Edits to a nanobody against a DUF6455 domain-containing protein

Target, a DUF6455 domain-containing protein from Roseobacteraceae: MKDIVTGRPPMLGPETDHYWLVQRMAKATGVDLVRAWDAGMLSSEDWAGVVTRCRGCTWTEGCGRWLDAAEGEPRGLPTPCVNRERLQRIKDALDPEAGEQTS

Starting nanobody: QVQLQESGGGLVQPGGSLRLSCAASGSISSGNSMGWYRQTPGNQRELVATIYSRGLPRYADSLKGRFTISRENAENTVYLQMNSLKPEDTAIYYCKYRDLALGEPIKSYWGQGTQVTVSS

In silico complex, binder last:
Amino acid sequence: MKDIVTGRPPMLGPETDHYWLVQRMAKATGVDLVRAWDAGMLSSEDWAGVVTRCRGCTWTEGCGRWLDAAEGEPRGLPTPCVNRERLQRIKDALDPEAGEQTS
Amino acid sequence: QVQLQESGGGLVQPGGSLRLSCAASGSISSGNSMGWYRQTPGNQRELVATIYSRGLPRYADSLKGRFTISRENAENTVYLQMNSLKPEDTAIYYCKYRDLALGEPIKSYWGQGTQVTVSS
Repeated sequence: MKDIVTGRPPMLGPETDHYWLVQRMAKATGVDLVRAWDAGMLSSEDWAGVVTRCRGCTWTEGCGRWLDAAEGEPRGLPTPCVNRERLQRIKDALDPEAGEQTS
Repeated sequence: QVQLQESGGGLVQPGGSLRLSCAASGSISSGNSMGWYRQTPGNQRELVATIYSRGLPRYADSLKGRFTISRENAENTVYLQMNSLKPEDTAIYYCKYRDLALGEPIKSYWGQGTQVTVSS
């Protein structure tokens, strides 16, 4: 990945690296992506969007350090994660008694 | 909007069986869950069972395999098979639909409830 800054959005990071960062983040924060996929809550497009969003993240080095420091019990999602709201939403969807909103 | 139509409740003797049905209609999302909750007077609704659009049933721990949830996707209908019924299963049973489509807040819809009475 070339890191070119020209006043346009940065190029996306490597897909494989960010695929694993998403998996590590989900594990560290207690988001069961396998169950969400099996339950039909993630389309292929939803999943691709999560990975692509991570590939555009400007906090990748901080994310890696945060994940390396992760300890046994799941933590809350870190504020700088570009997927924070999406991952929390998936976590809430897997809890049948999680709070709901009326539109 | 989603509308829910429940059926199958009634009076049954202890040890008997009932099958509840709930059909969902309206704006049905591909990512959803449907389930059953029950309520006795003076208590909060409690989870009985849920099932996601792709399957994967989930049950309240206390029911220990007496109840089985299933769904028929073609008609967006969920069923609750209740076997070996006991008087403590007497309650109003409510169908619940949860719209789980990502990118939107979770929205829930409740049915009107159907009475199940287990008595001699």

The nanobody's CDR2 lies against target W37 to M41, while CDR3 meets the helix bearing target R89 to L94 and the loop beyond it. Numbering is sequential along each chain, and edits always refer to the nanobody. All structures and binding outcomes here come from computational prediction, not experiment. Each variant is made from the working design, the best so far, and compared with it.

In Y52D/L100F/K107P, the original Y52 rests on target A39 and M41 and hydrogen-bonds to the target L94 backbone, L100 contacts target M41 and A93, and K107 grazes target Q101. Predicted affinity turns out lower, with no reliable pose. A charge against nonpolar side chains is one possible cause.

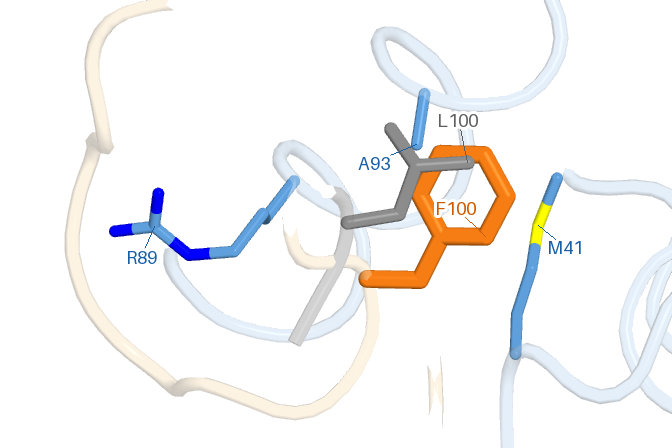
L100F near target M41, R89 and A93, with the old side chain gray, the new one orange and target residues blue. The close-ups each come from a single predicted structure, whose polar contacts are dashed; some don't hold up in repeat predictions, and the text doesn't count them.

Next, L100W/L102Y/I106V alters L100 again, along with L102, which lies on target D46, R89 and I90, and I106, on target R89, D92 and A93. Modelled binding is diminished, and the placement is uncertain. The rings may be too bulky, though no edit is isolated.

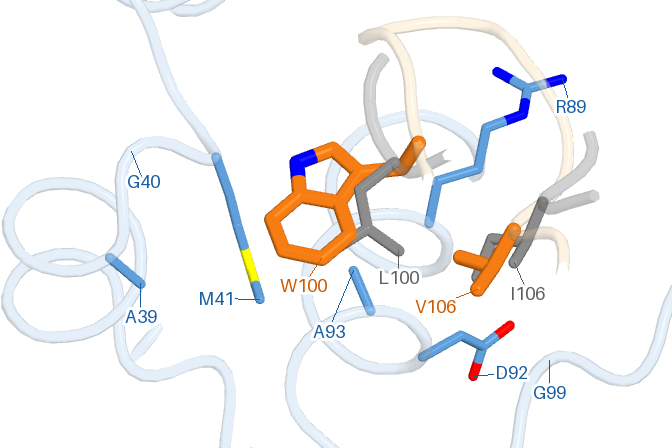
I106V and L100W near target M41, R89, D92 and A93.

R98Y/L102T/G103E replaces R98, which hydrogen-bonds to the backbone of target D92, A93 and D95, together with L102 and the noncontacting G103. According to the prediction, this variant binds worse than the working design. No dependable pose emerges to show why.

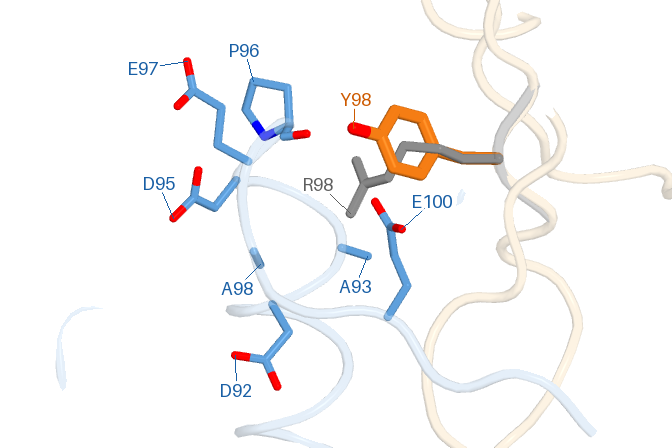
R98Y, laid onto the earlier design's pose, near target D92, A93 and D95.

R98L changes only that arginine, which also leans on target P96. Computed affinity is lower, and the pose is unresolved. Backbone carbonyls at a helix end welcome hydrogen-bond donors, and leucine's side chain has none, which probably explains the loss.

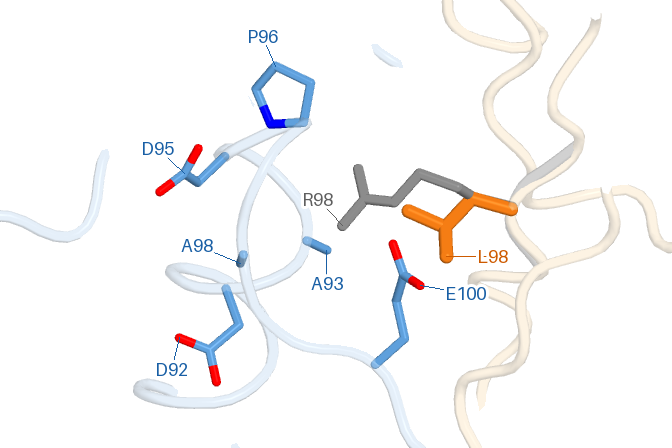
R98L, laid onto the earlier design's pose, near target D92, A93, D95 and P96.

K107V replaces a lysine that only brushes target Q101. Predicted binding is essentially unaffected. Valine is equally peripheral, and although Y52 gains a hydrogen bond to the target A93 backbone, the edit is not kept.

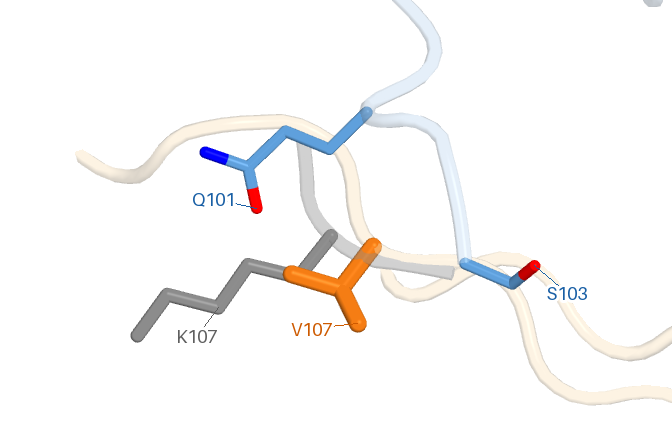
K107V near target Q101 and S103.

R54N/I106A shortens R54, which bonds to the target W37 backbone and covers target A39 and G40, and I106, on the target helix. The variant is predicted to bind worse, with no trustworthy pose. Lost packing at either position could be responsible.

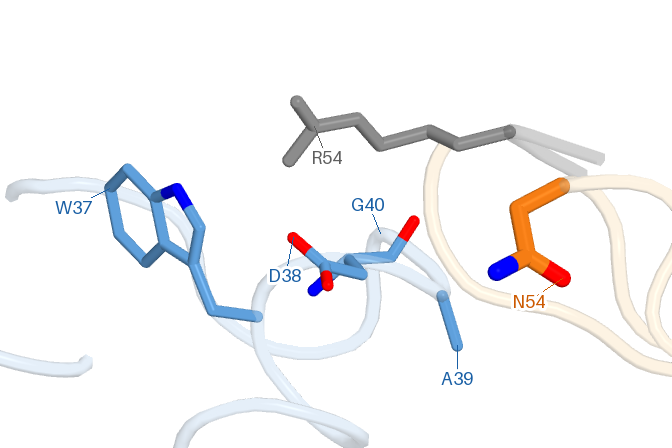
R54N near target W37, D38, A39 and G40.

G31K adds a side chain in CDR1, where glycine scarcely reaches target G40. Predicted affinity turns out higher, and the edit is carried forward. K31 lies along target M41 and forms a salt bridge with target D46, while T50 gains contact with target P96. Lysine seems well suited, with a nonpolar stem for the methionine and a charged tip for the aspartate.

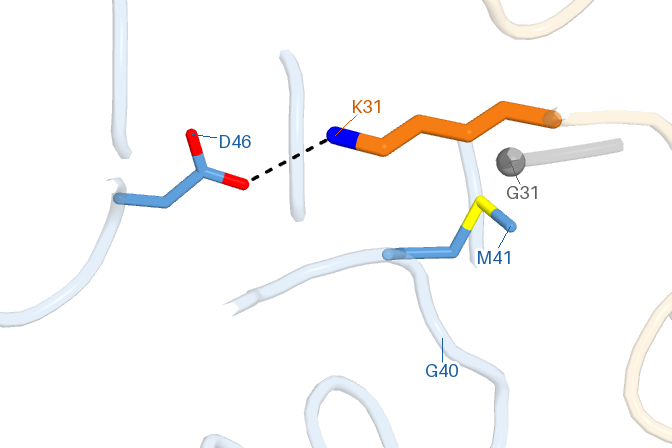
G31K near target G40, M41 and D46.

Here K31H is examined, replacing the lysine that spans target M41 and D46. Modelled binding is diminished. Histidine bonds to the target G40 backbone but makes neither earlier contact, presumably because it is shorter and mostly uncharged.

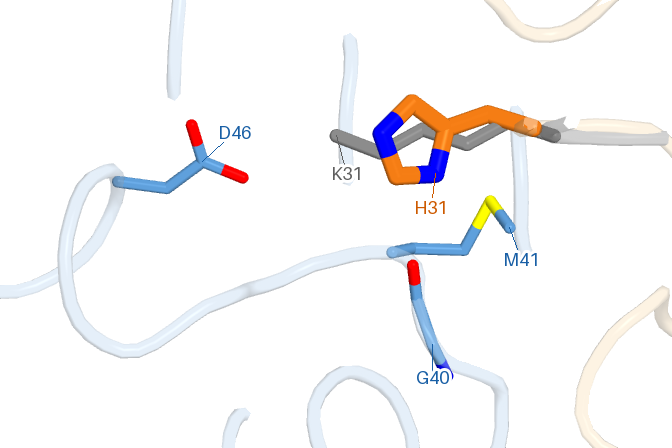
K31H near target G40, M41 and D46.

T50L/R58K/L102K alters T50 on target P96, L102 on target D46 and R89, and R58, which touches target P96 and bonds to the target L94 backbone near the like-charged target R35. The prediction puts this variant about level with the working design, which stays. K102 sits near positive target R86 and the K31 salt bridge disappears, perhaps offset by new hydrogen bonds from Y37 to target E97 and from R98 to target A98.

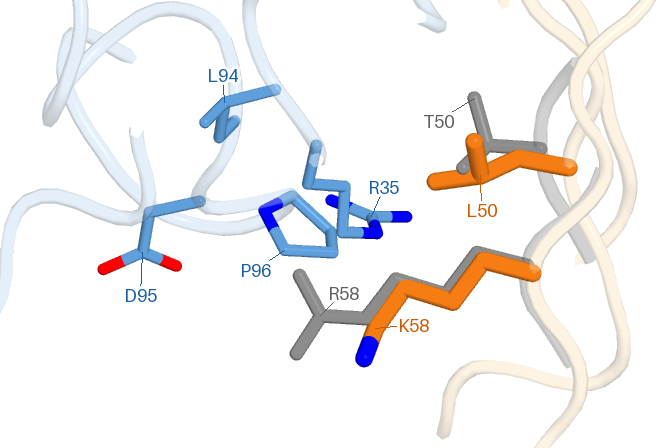
R58K and T50L near target R35, L94 and P96.

G103T/E104R/S108R changes the noncontacting G103, E104, whose backbone bonds to target R89, and S108, which bonds to target E100. Computed affinity is higher, and all three edits are kept. R104 retains the backbone bond, T103 skims target R86 and R89, and R108 reaches the target A98 backbone. Added positive charge may suit the acidic target loop, but the individual contributions are unknown.

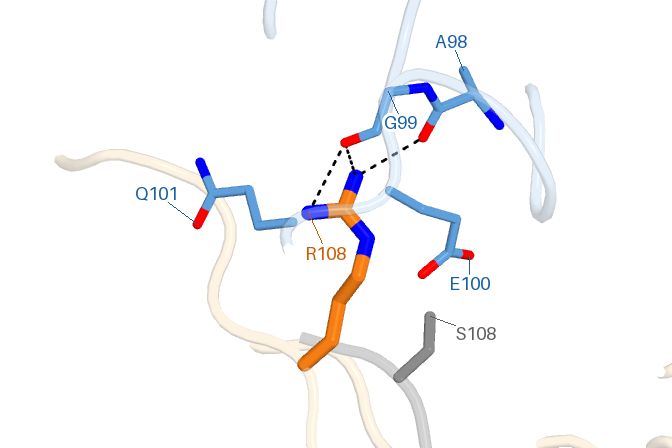
S108R near target A98, G99, E100 and Q101.

S53T/R58H/R98L edits S53, lightly touching target M41, and the arginines bonded to the backbone of target D92 to D95. Predicted binding is greatly diminished. H58 and L98 merely rest on target P96 and A98, respectively, and R108 loses its bond. Stripping donors from this backbone is the likely cost.

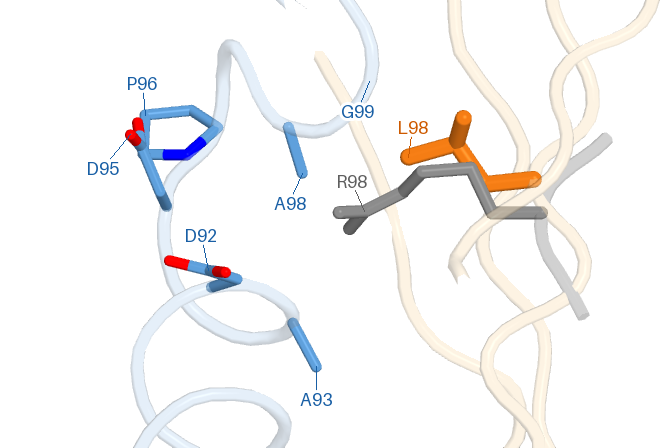
R98L near target D92, A93, D95, P96 and A98.

R58V/R98Y replaces the same two backbone-bonding arginines. The variant is predicted to bind far worse. V58 hardly meets target R35 and P96, Y98 finds no stable contact, and the R108 bond again goes, suggesting that the target loop has lost its anchors.

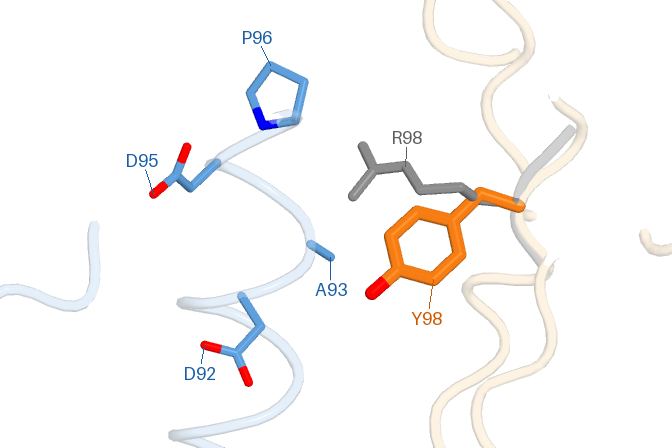
R98Y near target D92, A93, D95 and P96.

R98Y/L100I pairs a change at the backbone-bonding R98 with one at L100, on target M41 and A93. Modelled affinity turns out lower. I100 keeps those contacts, but Y98 holds only target A93, and both K31 and Y52 leave target M41. Thinner coverage of the methionine may contribute.

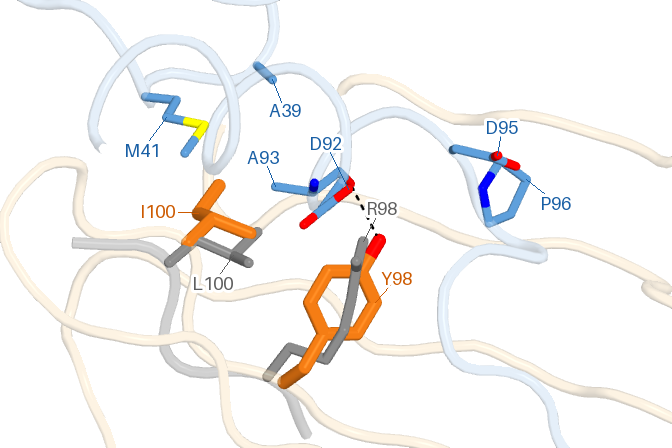
R98Y and L100I near target M41, D92, A93 and D95.

R54D/R58K/R98K removes arginines that bond to the target backbone at W37, L94 and the helix end. Computed binding is sharply diminished, and no credible pose remains. Lysine has fewer donors than arginine, and aspartate near target D38 could be repelled, but these effects cannot be separated.

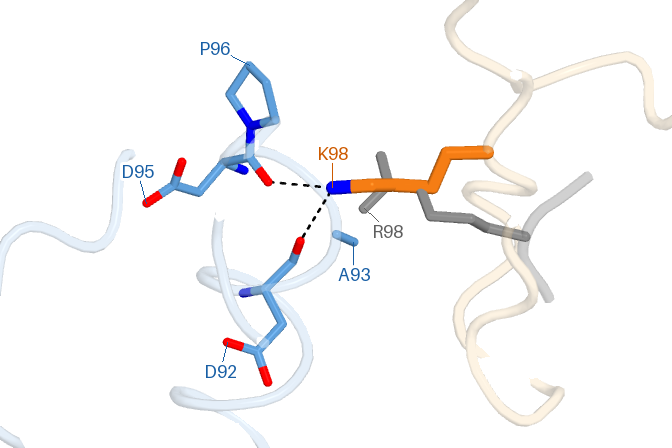
R98K near target D92, A93, D95 and P96.

R98Y/D99S changes R98 at the target helix end and its neighbor D99, which has no lasting target contact. According to the prediction, this variant binds better, and it becomes the working design. Y98 lies on target A93 and bonds to its backbone, L100 gains target R89, and S99 stays out of contact. Since earlier Y98 variants retain D99 and fare worse, tyrosine may depend on losing that adjacent charge, though the contacts do not show how.

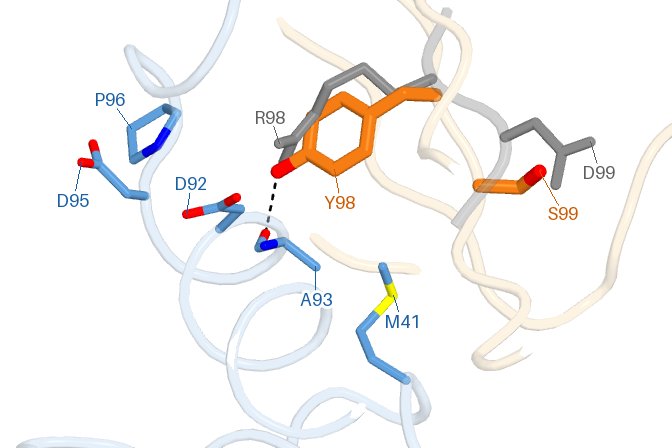
R98Y and D99S near target M41, D92, A93 and D95.

S53I/L100I replaces S53, at the fringe of target A39 and G40, and L100, now on target M41, R89, I90 and A93. Predicted affinity is about unchanged, and neither edit is kept. I53 settles on target G40, while I100 misses target I90 and Y52 loses its bond to target A93, so gains and losses may cancel.

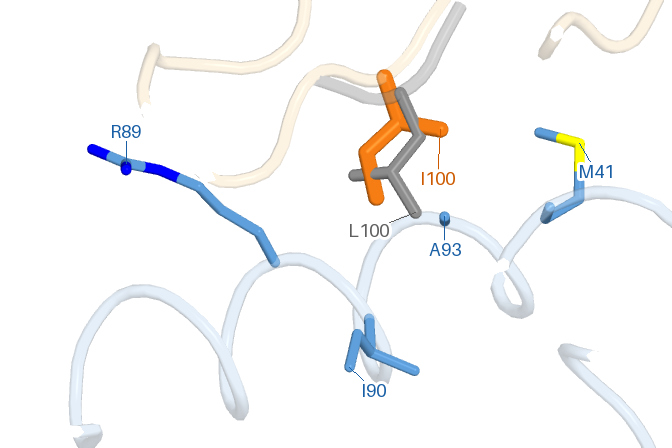
L100I near target M41, R89, I90 and A93.

S53I/R58V/A101V alters the peripheral S53, R58, which by now only rests on target P96, and A101, which grazes target R89. Modelled binding is enhanced, and the edits are carried forward. I53 covers target G40, V58 keeps target P96, and V101 remains marginal. Valine may be acceptable now that R58 has no hydrogen bond to lose, but no single edit can be credited.

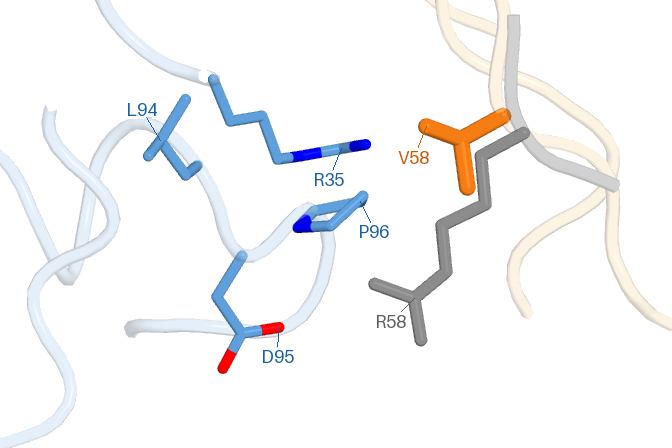
R58V near target R35, L94, D95 and P96.

Y98R/S99D/R108A replaces Y98 on target A93, the noncontacting S99, and R108, bonded to the target A98 backbone. The variant is predicted to bind worse. R98 bonds to the backbone of target D92, A93 and A98, but A108 only brushes target S103, and L100 loses target R89 and I90. Extra hydrogen bonds at one position apparently do not repay these losses.

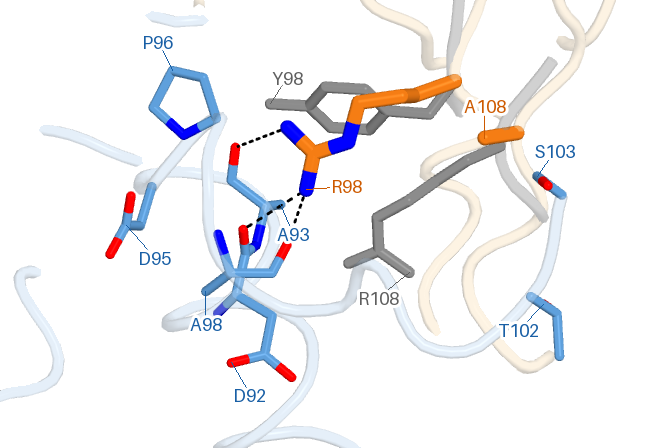
Y98R and R108A near target D92, A93, A98 and S103.

Y52F/R54K alters Y52, which lies on target A39, M41 and L94 and bonds to the target A93 and L94 backbone, and R54, bonded to target W37. Computed affinity is about the same, and the working design stays. The side-chain hydrogen bonds vanish while the packing persists, suggesting that packing matters more here.

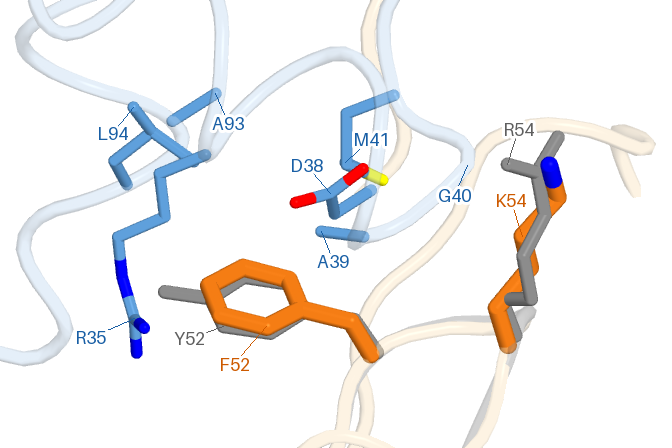
Y52F and R54K near target A39, G40, M41, A93 and L94.

The best design carries G31K/S53I/R58V/R98Y/D99S/A101V/G103T/E104R/S108R and is predicted to bind far better than the start, with a confidently modelled interface.

Final nanobody: QVQLQESGGGLVQPGGSLRLSCAASGSISSKNSMGWYRQTPGNQRELVATIYIRGLPVYADSLKGRFTISRENAENTVYLQMNSLKPEDTAIYYCKYYSLVLTRPIKRYWGQGTQVTVSS

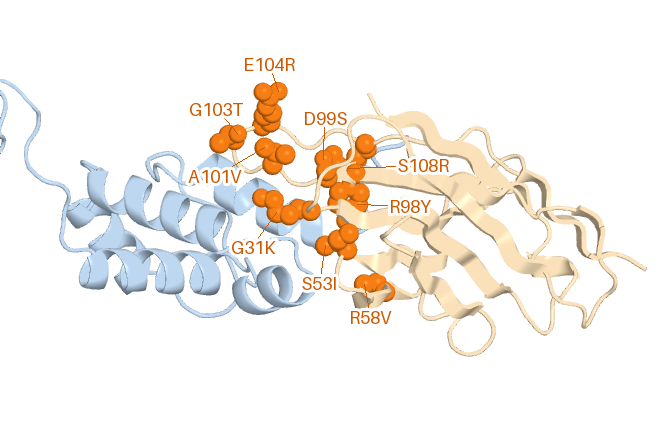
The final complex, with the target pale blue, the nanobody pale orange and side chains that differ from the start as orange spheres.

The predictions favor a nanobody that covers the nonpolar patch around target A39, M41, I90, A93 and L94, with an aromatic ring at 52 and aliphatic side chains at 100, 102 and 106. They favor lysine at 31, reaching over target M41 to D46, and a long basic residue at 54, against target A39 and G40. Position 98 appears to need a donor for the target helix end, either arginine or tyrosine accompanied by S99, while K96 and R108 hold the acidic target loop. The predictions disfavor histidine at 31 and leucine at 98 and, less certainly because these edits come in groups, acids at 52 or 54, large rings at 100 and smaller residues at 106.